# Fitting a helical minibinder to a DUF3168 protein

How does a rigid helix grip a surface made largely of loops and strands? The site on this DUF3168 domain-containing protein from Corynebacterium mixes greasy prolines, leucines and aromatic rings with charged side chains and backbone groups. A binder has to cover the nonpolar parts without depriving the polar ones of partners.

Target sequence: MTPPTFPDFLPDLANELANLGIGQFNIRGVYKTYTPPAIYFGLIPDEAGYAITVNQYGQRDTLDRTTETPALLVQFRARGDKHPHTPGRILDRIYKDFHGQTHFDLDNSTTVLACTRHLRGPEEQDTQGRWTRADSYTFTLNPQGD

Starting binder, 70 residues: SNMTKEEQIEYLKNQVKYDEIMIYVLEKFKKAQEEGGYKAHAKAVEQQIEDLKEKIKETIKEIEKLEKEL

This is the structural model for those sequences.
């Protein structure tokens, strides 16, 4: 499989959430506790408590912008508990720290030029009655130099 | 409200692209679990990867169906 243009972006973003204290992350994805929320890619395992997934769902590449400021579309899905406000406690912390922020670096020298939430998702329950929500963000990246 | 066939094809092609990106990231996750000795966790991630590959195959079949209808 051909590597994506920004192969480290999602792991670096997971590390940043951990650096900010919003979640906990290790690349093995095995956790003893779920406070702060455990960070995953893909799906949240059934056994996890509080959790966040970090998934890319799109990328805007145009000829006018693909070499200068590509935009990556990322969804953060949080699982809380049986109280409906619990995903919001997690996701609103991401909103406070990321929405409208400009010119910040992730661990592997990826520079985010701008970051905005373009969609606040609805609260929903999973099959076990735990509340979830997914918020969608646009990350405009600065390509690494040449 | 209805997308054209050309628009549906482009949407589906983008879904394949997103699914391939997630497979790449999940392969990294699985590799770290295998190297750490967490075989049951790695098998669960492997199942997610296989499900995405099957989804991609189904999406490609739908793209081909729509392309024949143009």
């Amino acid at each position: 499989m051909t590597p994506p243009t920004f192969p480290d972006f999602l792991p670096d973003l997971a590390n940043e959430l951990a650096n900010l204290g919003i979640g906990q992350f290790n690349i093995r994805g095995v956790y003893k506790t779920y406070t702060p929320p455990a960070i995953y890619f893909g799906l949240i395992p059934d056994e996890a408590g509080y959790a966040i997934t970090v998934n890319q769902y799109g990328q805007r590449d145009t000829l006018d912008r693909t070499t200068e400021t590509p935009a990556l579309l990322v969804q953060f899905r949080a699982r809380g508990d049986k109280h409906p406000h619990t995903p919001g406690r997690i996701l609103d912390r991401i909103y406070k720290d990321f929405h409208g922020q400009t010119h910040f670096d992730l661990d592997n020298s990826t520079t985010v030029l701008a970051c905005t939430r373009h969609l606040r998702g609805p609260e929903e329950q999973d099959t076990q009655g735990r509340w979830t929500r997914a918020d969608s963000y646009t990350f405009t990246l600065n390509p690494q130099g040449d | 409200s209805n997308m054209t066939k050309e628009e549906q094809i482009e949407y589906l092609k983008n879904q394949v692209k997103y699914d391939e990106i997630m497979i790449y990231v999940l392969e990294k996750f699985k590799k770290a679990q295998e190297e750490g000795g967490y075989k049951a966790h790695a098998k669960a991630v492997e199942q997610q990867i296989e499900d995405l590959k099957e989804k991609i195959k189904e999406t490609i079949k739908e793209i081909e169906k729509l392309e024949k209808e143009l």

All structures and binding changes here are computed from a model of the interface, and none is measured. Each mutant is compared with the parent, the best design up to that point.

## 1. Leu26→Phe

With Leu26→Phe, the binder is expected to be much weaker. The parent's leucine, in helix 1, rests against target Phe41, while the mutant has no reliable modelled placement. Both side chains are hydrophobic, so the ring's size or shape may be the problem.

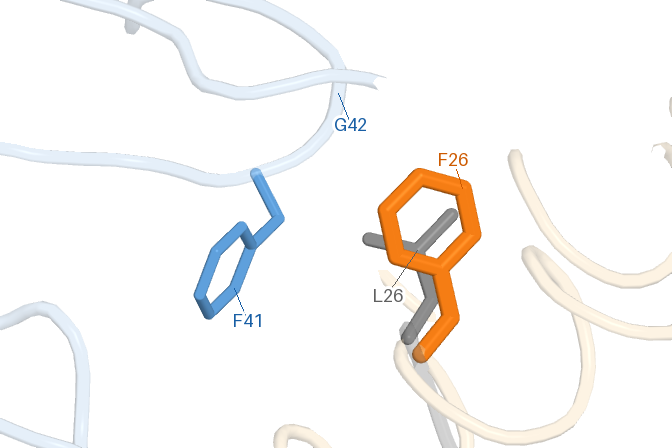
Leu26→Phe beside target Phe41 and Gly42, with the old side chain gray, the new one orange and target residues blue. Only one of the repeated predictions is pictured each time, with dashes for its possible hydrogen bonds; some don't hold up in repeat predictions, and the text doesn't count them.

## 2. Val25→Glu

Val25→Glu is computed to be strongly unfavorable. This helix 1 valine sits against target Leu10 and Phe41, and with glutamate the binding mode becomes uncertain. Burying a carboxylate between nonpolar groups would strip away its water with little in return.

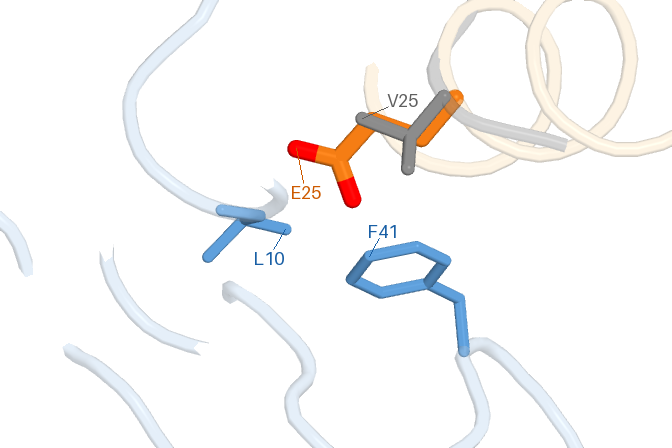
Val25→Glu overlaid on the parent's pose, near target Leu10 and Phe41.

## 3. Tyr18→Leu, Phe29→Tyr, His41→Trp

Together, Tyr18→Leu, Phe29→Tyr and His41→Trp give a much weaker predicted binder. In the parent, Tyr18 covers target Tyr57 and Gly58, Phe29 nestles among target residues 27–29, Tyr40 and Phe41, and His41 in helix 2 touches target Val30. No dependable complex emerges, and the three effects cannot be separated.

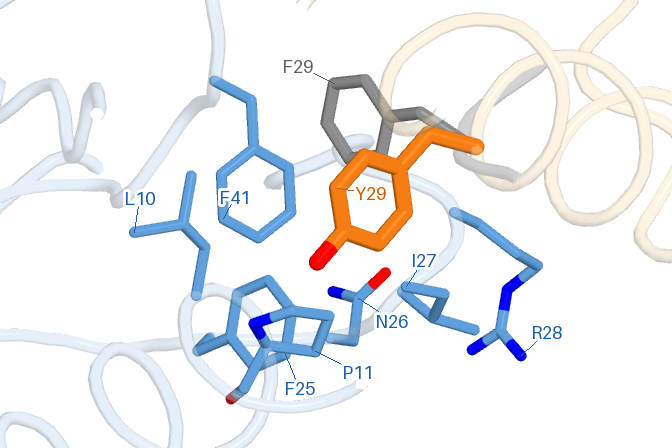
Phe29→Tyr overlaid on the parent's pose, with target residues including Ile27, Arg28 and Phe41.

## 4. Val25→His, Gln48→Ala

The pairing of Val25→His with Gln48→Ala is computed to be highly unfavorable, leaving the docking unresolved. Histidine brings a polar ring to valine's greasy spot, while alanine cannot make Gln48's hydrogen bond to the backbone of target Leu43. Either could hurt, though the result fits position 25 preferring something compact and nonpolar.

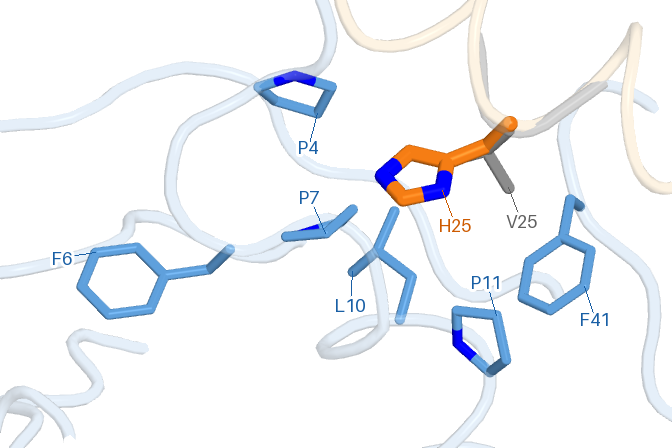
Val25→His overlaid on the parent's pose, near target Pro7, Leu10, Pro11 and Phe41.

## 5. Lys28→Arg, His41→Pro

The mutant carrying Lys28→Arg and His41→Pro is expected to be a stronger binder. The binder's new arginine keeps lysine's salt bridge to target Asp8 and adds a hydrogen bond to the backbone of target Pro7, as its broad guanidinium group allows. Proline, near the start of helix 2, still touches target Val30. The extra bond may help, but neither swap is tested alone. Both enter the parent.

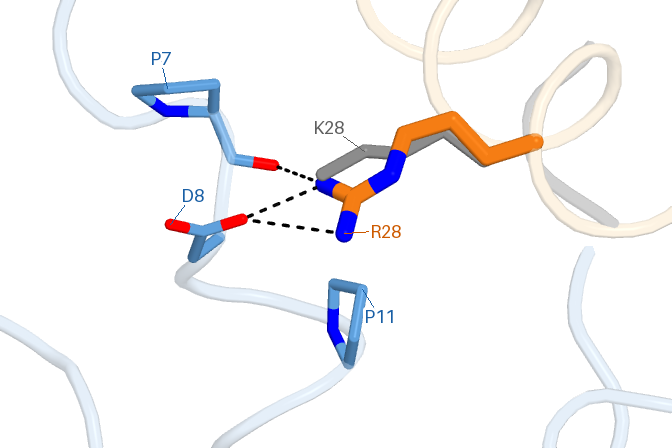
Lys28→Arg beside target Pro7, Asp8 and Pro11.

## 6. Tyr18→Met, Tyr24→Ile, Gln33→Leu

Combining Tyr18→Met, Tyr24→Ile and Gln33→Leu is expected to weaken binding sharply. The parent's Tyr18 lies along target residues 57–59 and hydrogen-bonds to the Gln59 backbone, Tyr24 covers target Pro3, Pro4 and Pro7, and Gln33 bonds to the backbone of target Arg28. The replacements offer neither rings nor comparable hydrogen bonding, and their placement is uncertain.

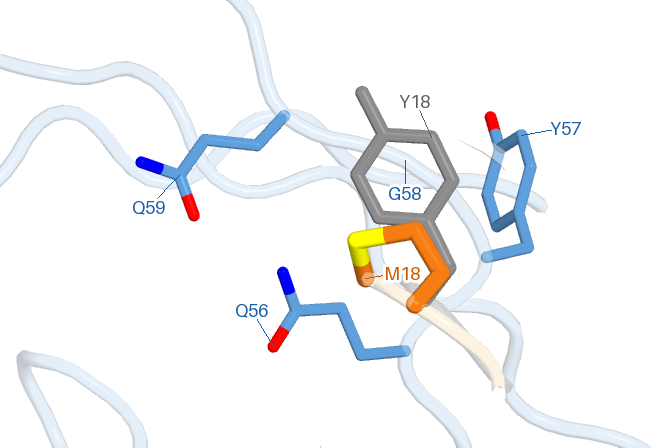
Tyr18→Met overlaid on the parent's pose, along target Gln56 through Gln59.

## 7. Tyr18→Leu, Tyr38→Met

Tyr18→Leu plus Tyr38→Met is computed to be very unfavorable. Tyr38, in the binder's loop, normally leans on target Arg28 and Val30, so flat rings disappear at both ends of the interface. The model settles on no trustworthy arrangement. Suspicion falls on losing Tyr18, but so far it has always changed in company.

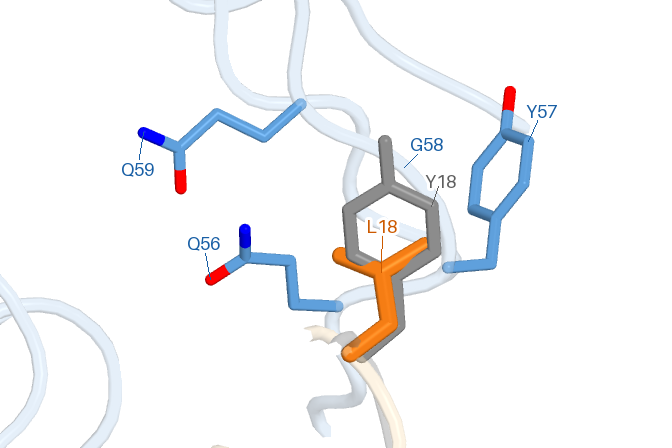
Tyr18→Leu beside target Gln56, Tyr57, Gly58 and Gln59.

## 8. Ile21→Val, Phe29→Gln, Gln33→Asn

Ile21→Val, Phe29→Gln and Gln33→Asn, all in helix 1, are computed to be favorable as a set. Valine keeps isoleucine's contacts with target Pro4 and Gln56, and asparagine keeps the hydrogen bond to the target's Arg28 backbone. Gln29 gives up the ring's broad packing, instead bonding to the backbone of target Ile27 and touching target Arg28. An amide may suit this loop's available backbone groups, though the credit is shared. This mutant becomes the parent.

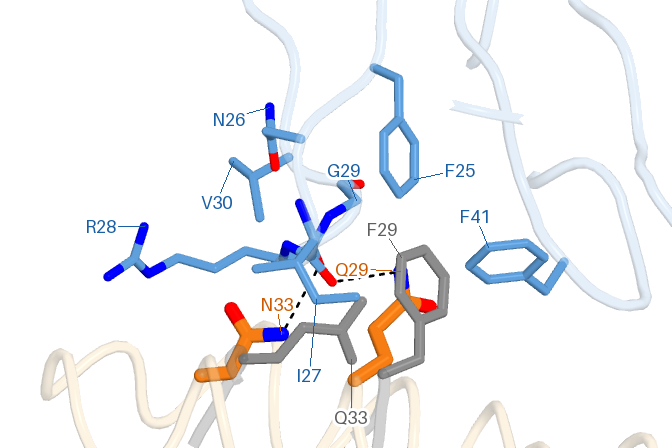
Phe29→Gln and Gln33→Asn against the target's Phe25–Val30 loop and Phe41.

## 9. Glu20→Pro, Ala44→Leu, Leu52→Phe

A stronger binder is expected from Glu20→Pro, Ala44→Leu and Leu52→Phe. Position 20 only grazes target Met1, before and after. In helix 2, two positions without steady contacts now reach across: Leu44 to target Val30, and Phe52 to target Gly42 and Leu43. The binder's Gln29 also bonds to the backbone of target Asn26. Added nonpolar coverage plausibly explains the gain, and all three swaps carry forward.

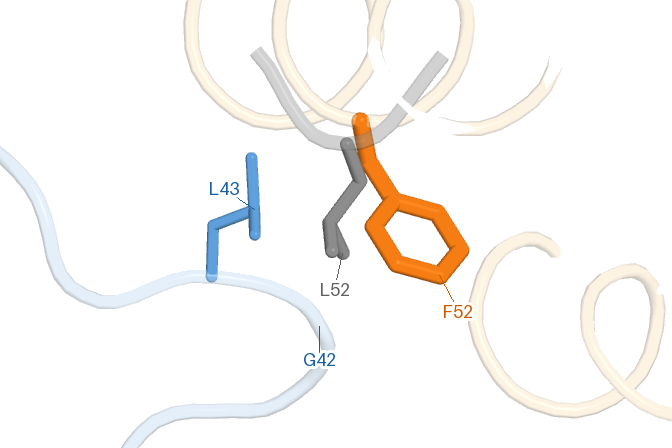
Leu52→Phe near target Gly42 and Leu43, with the old binder overlaid on the new pose.

## 10. Val21→Ala, Arg28→Asn, Pro41→Met

With Val21→Ala, Arg28→Asn and Pro41→Met, the mutant is expected to be a far weaker binder. Alanine still touches target Pro4, and methionine meets target Val30 more fully than proline does. The short, neutral Asn28, however, loses both links to target Asp8 and Pro7. That is the likeliest cause, although the binder's Tyr18 and Phe52 also each lose a contact.

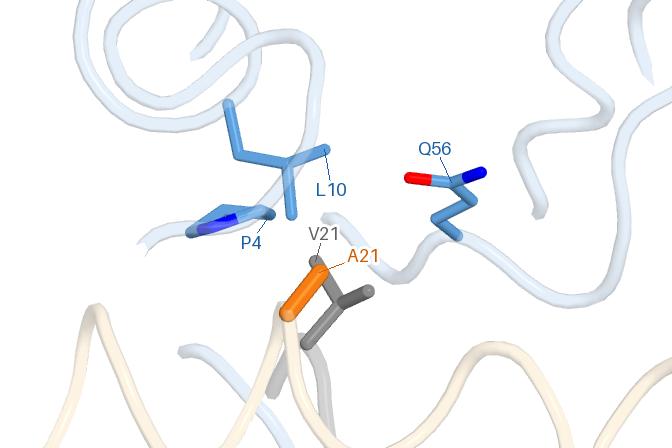
Val21→Ala near target Pro4, Leu10 and Gln56.

## 11. Lys39→Thr

On its own, Lys39→Thr is computed to be favorable and joins the parent. Neither side chain makes steady contact with the target from this spot at the start of helix 2, so the contacts do not explain the gain.

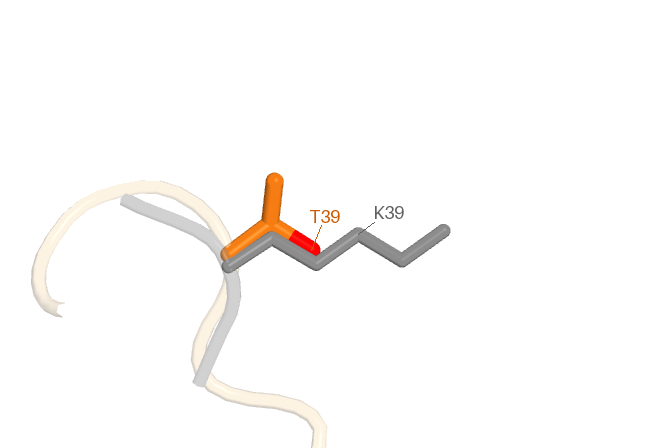
Lys39→Thr, with no target residue close enough to draw.

## 12. Val21→Ile, Arg28→Lys, Gln29→Phe

Restoring three starting residues through Val21→Ile, Arg28→Lys and Gln29→Phe is expected to make a much weaker binder. The parent's Arg28 and Gln29 bond to the backbones of target Pro7 and Asn26, and Val21 fits against target Pro4 and Leu10. The mutant cannot be placed with confidence, suggesting that residues workable in the starting design may not suit a changed setting.

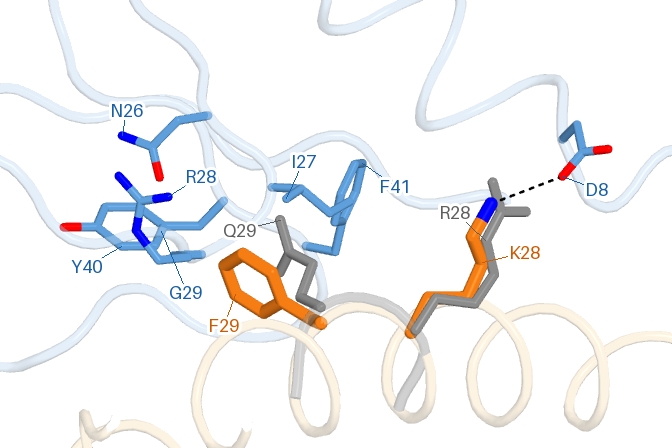
Gln29→Phe and Arg28→Lys, with target residues including Asp8, Asn26, Ile27 and Phe41.

## 13. Tyr18→Gly

Tyr18→Gly alone is computed to be severely unfavorable. Tyrosine spans the target strand from Gln56 to Gln59, which glycine merely brushes. The binder's Asn14 and Lys17 gain links to target Gln59 and Asp61, but these do not compensate. Glycine can also loosen a helix, yet the poor results with leucine and methionine here suggest that the ring itself matters.

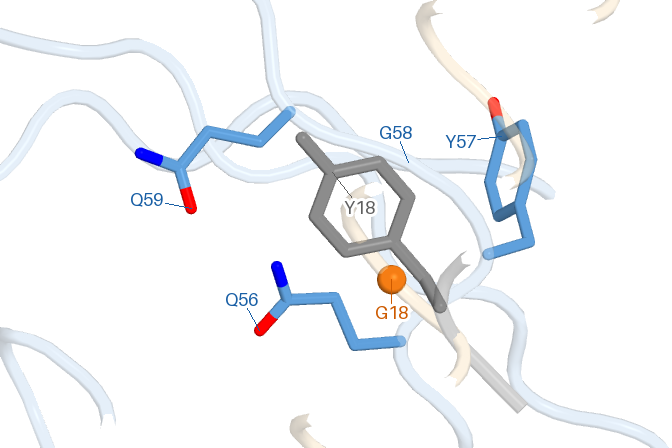
Tyr18→Gly beside target Gln56 through Gln59.

## 14. Gln29→Phe, Asn33→Gln, Phe52→Leu

The trio Gln29→Phe, Asn33→Gln and Phe52→Leu is expected to bind far more weakly. Gln33 preserves the bond to the target's Arg28 backbone. Phe29 regains its earlier packing but forfeits the bond to target Asn26, and Leu52 falls away from target Gly42 and Leu43. Both losses may contribute, as may the binder's Tyr18 slipping off target Tyr57 and Gly58.

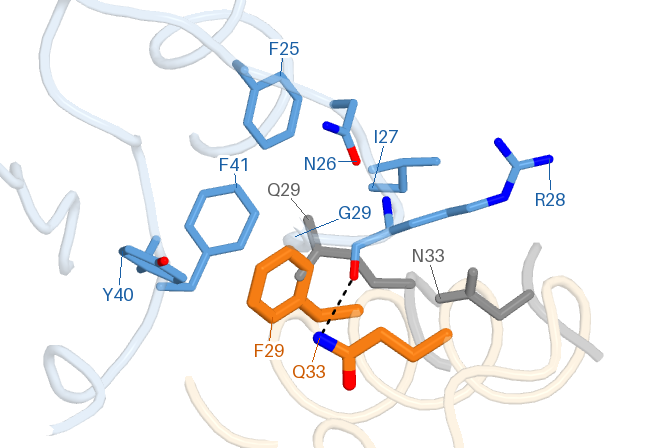
Gln29→Phe and Asn33→Gln by the target's Phe25–Gly29 loop, Tyr40 and Phe41.

## 15. Asn14→Val, Met22→Thr, Gln29→Phe

For Asn14→Val, Met22→Thr and Gln29→Phe, the computed effect is strongly unfavorable. In helix 1, flexible Met22 reaches target Leu10, Phe41, Gly42, Asn55 and Gln56, whereas threonine only touches Phe41 and hydrogen-bonds to Asn55. Val14 and Phe29 lose the backbone bonds to target Tyr57 and Asn26, with the ring now against target Pro11, Phe25, Ile27 and Phe41. Any of these changes could be responsible.

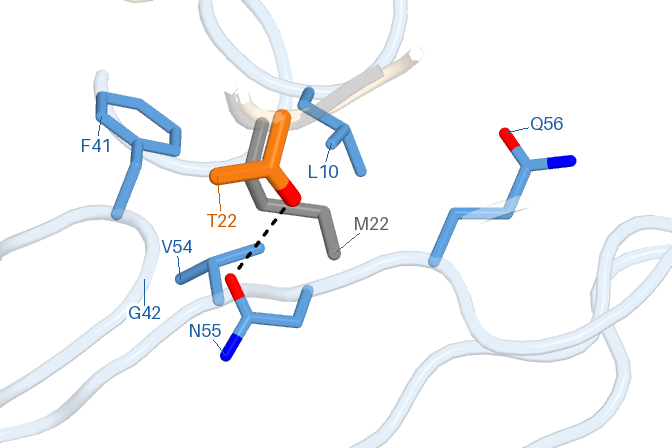
Met22→Thr among target Leu10, Phe41, Gly42 and Val54 through Gln56.

## 16. Asn14→Phe, Met22→His, Tyr24→Leu

Asn14→Phe, Met22→His and Tyr24→Leu yield what is expected to be a much weaker binder. Phe14 loses the backbone bond to target Tyr57. His22 bonds to the backbone of target Gln56 but abandons Leu10, Phe41 and Gly42. Leu24 just skims target Pro7, where tyrosine also covers Met1, Pro3 and Pro4. One new hydrogen bond seems unable to repay these losses.

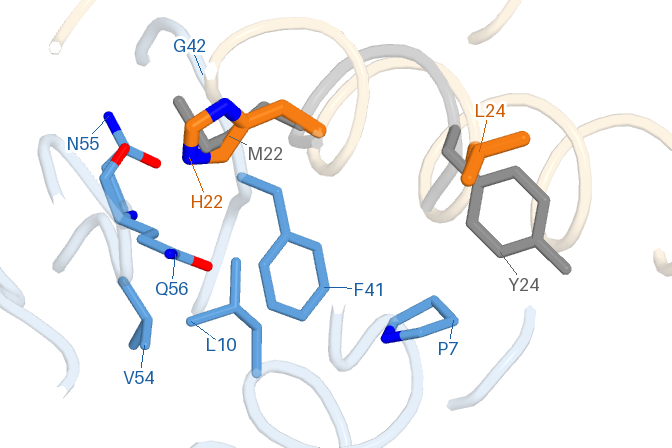
Met22→His and Tyr24→Leu, with target residues including Pro7, Leu10, Phe41, Asn55 and Gln56.

## What this target wants

The best design is mutant 11, which accumulates the swaps from mutants 5, 8 and 9. It has a confidently modelled interface and is expected to be a much stronger binder than the starting design.

Final binder: SNMTKEEQIEYLKNQVKYDPVMIYVLERQKKANEEGGYTAPAKLVEQQIEDFKEKIKETIKEIEKLEKEL

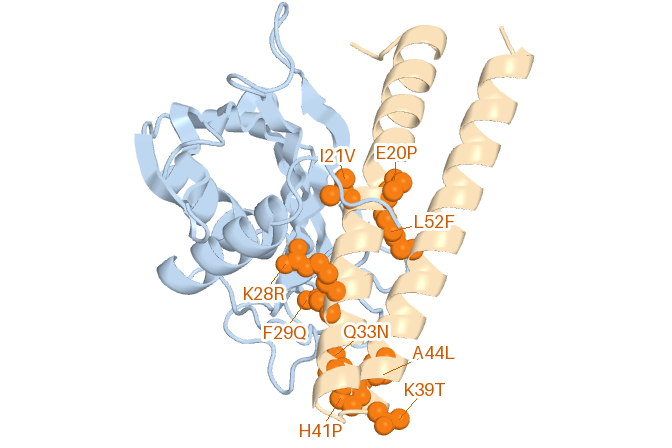
The final complex, with the target pale blue, the binder pale orange and side chains that differ from the start as orange spheres.

The predictions favor a nonpolar center on helix 1: Val21, Met22, Val25 and Leu26 together cover the target's Leu10 and Phe41 region. Tyrosines flank it, Tyr18 along the target's Gln56–Gln59 strand and Tyr24 over its N-terminal prolines. Helix 2 adds hydrophobic reach through Leu44 and Phe52.

Around the rim, the preferred designs pair polar side chains with the target's backbone. The binder's Asn14, Gln29 and Asn33 bond to target Tyr57, Asn26 and Arg28, respectively, while its own Arg28 engages both Pro7 and Asp8.

Single swaps give the clearest computed warnings: avoid glutamate at position 25, phenylalanine at 26 and glycine at 18. Grouped swaps argue more tentatively against polar residues at 22, losing the ring at 24 or 52, removing the charge at 28, and returning to phenylalanine at 29.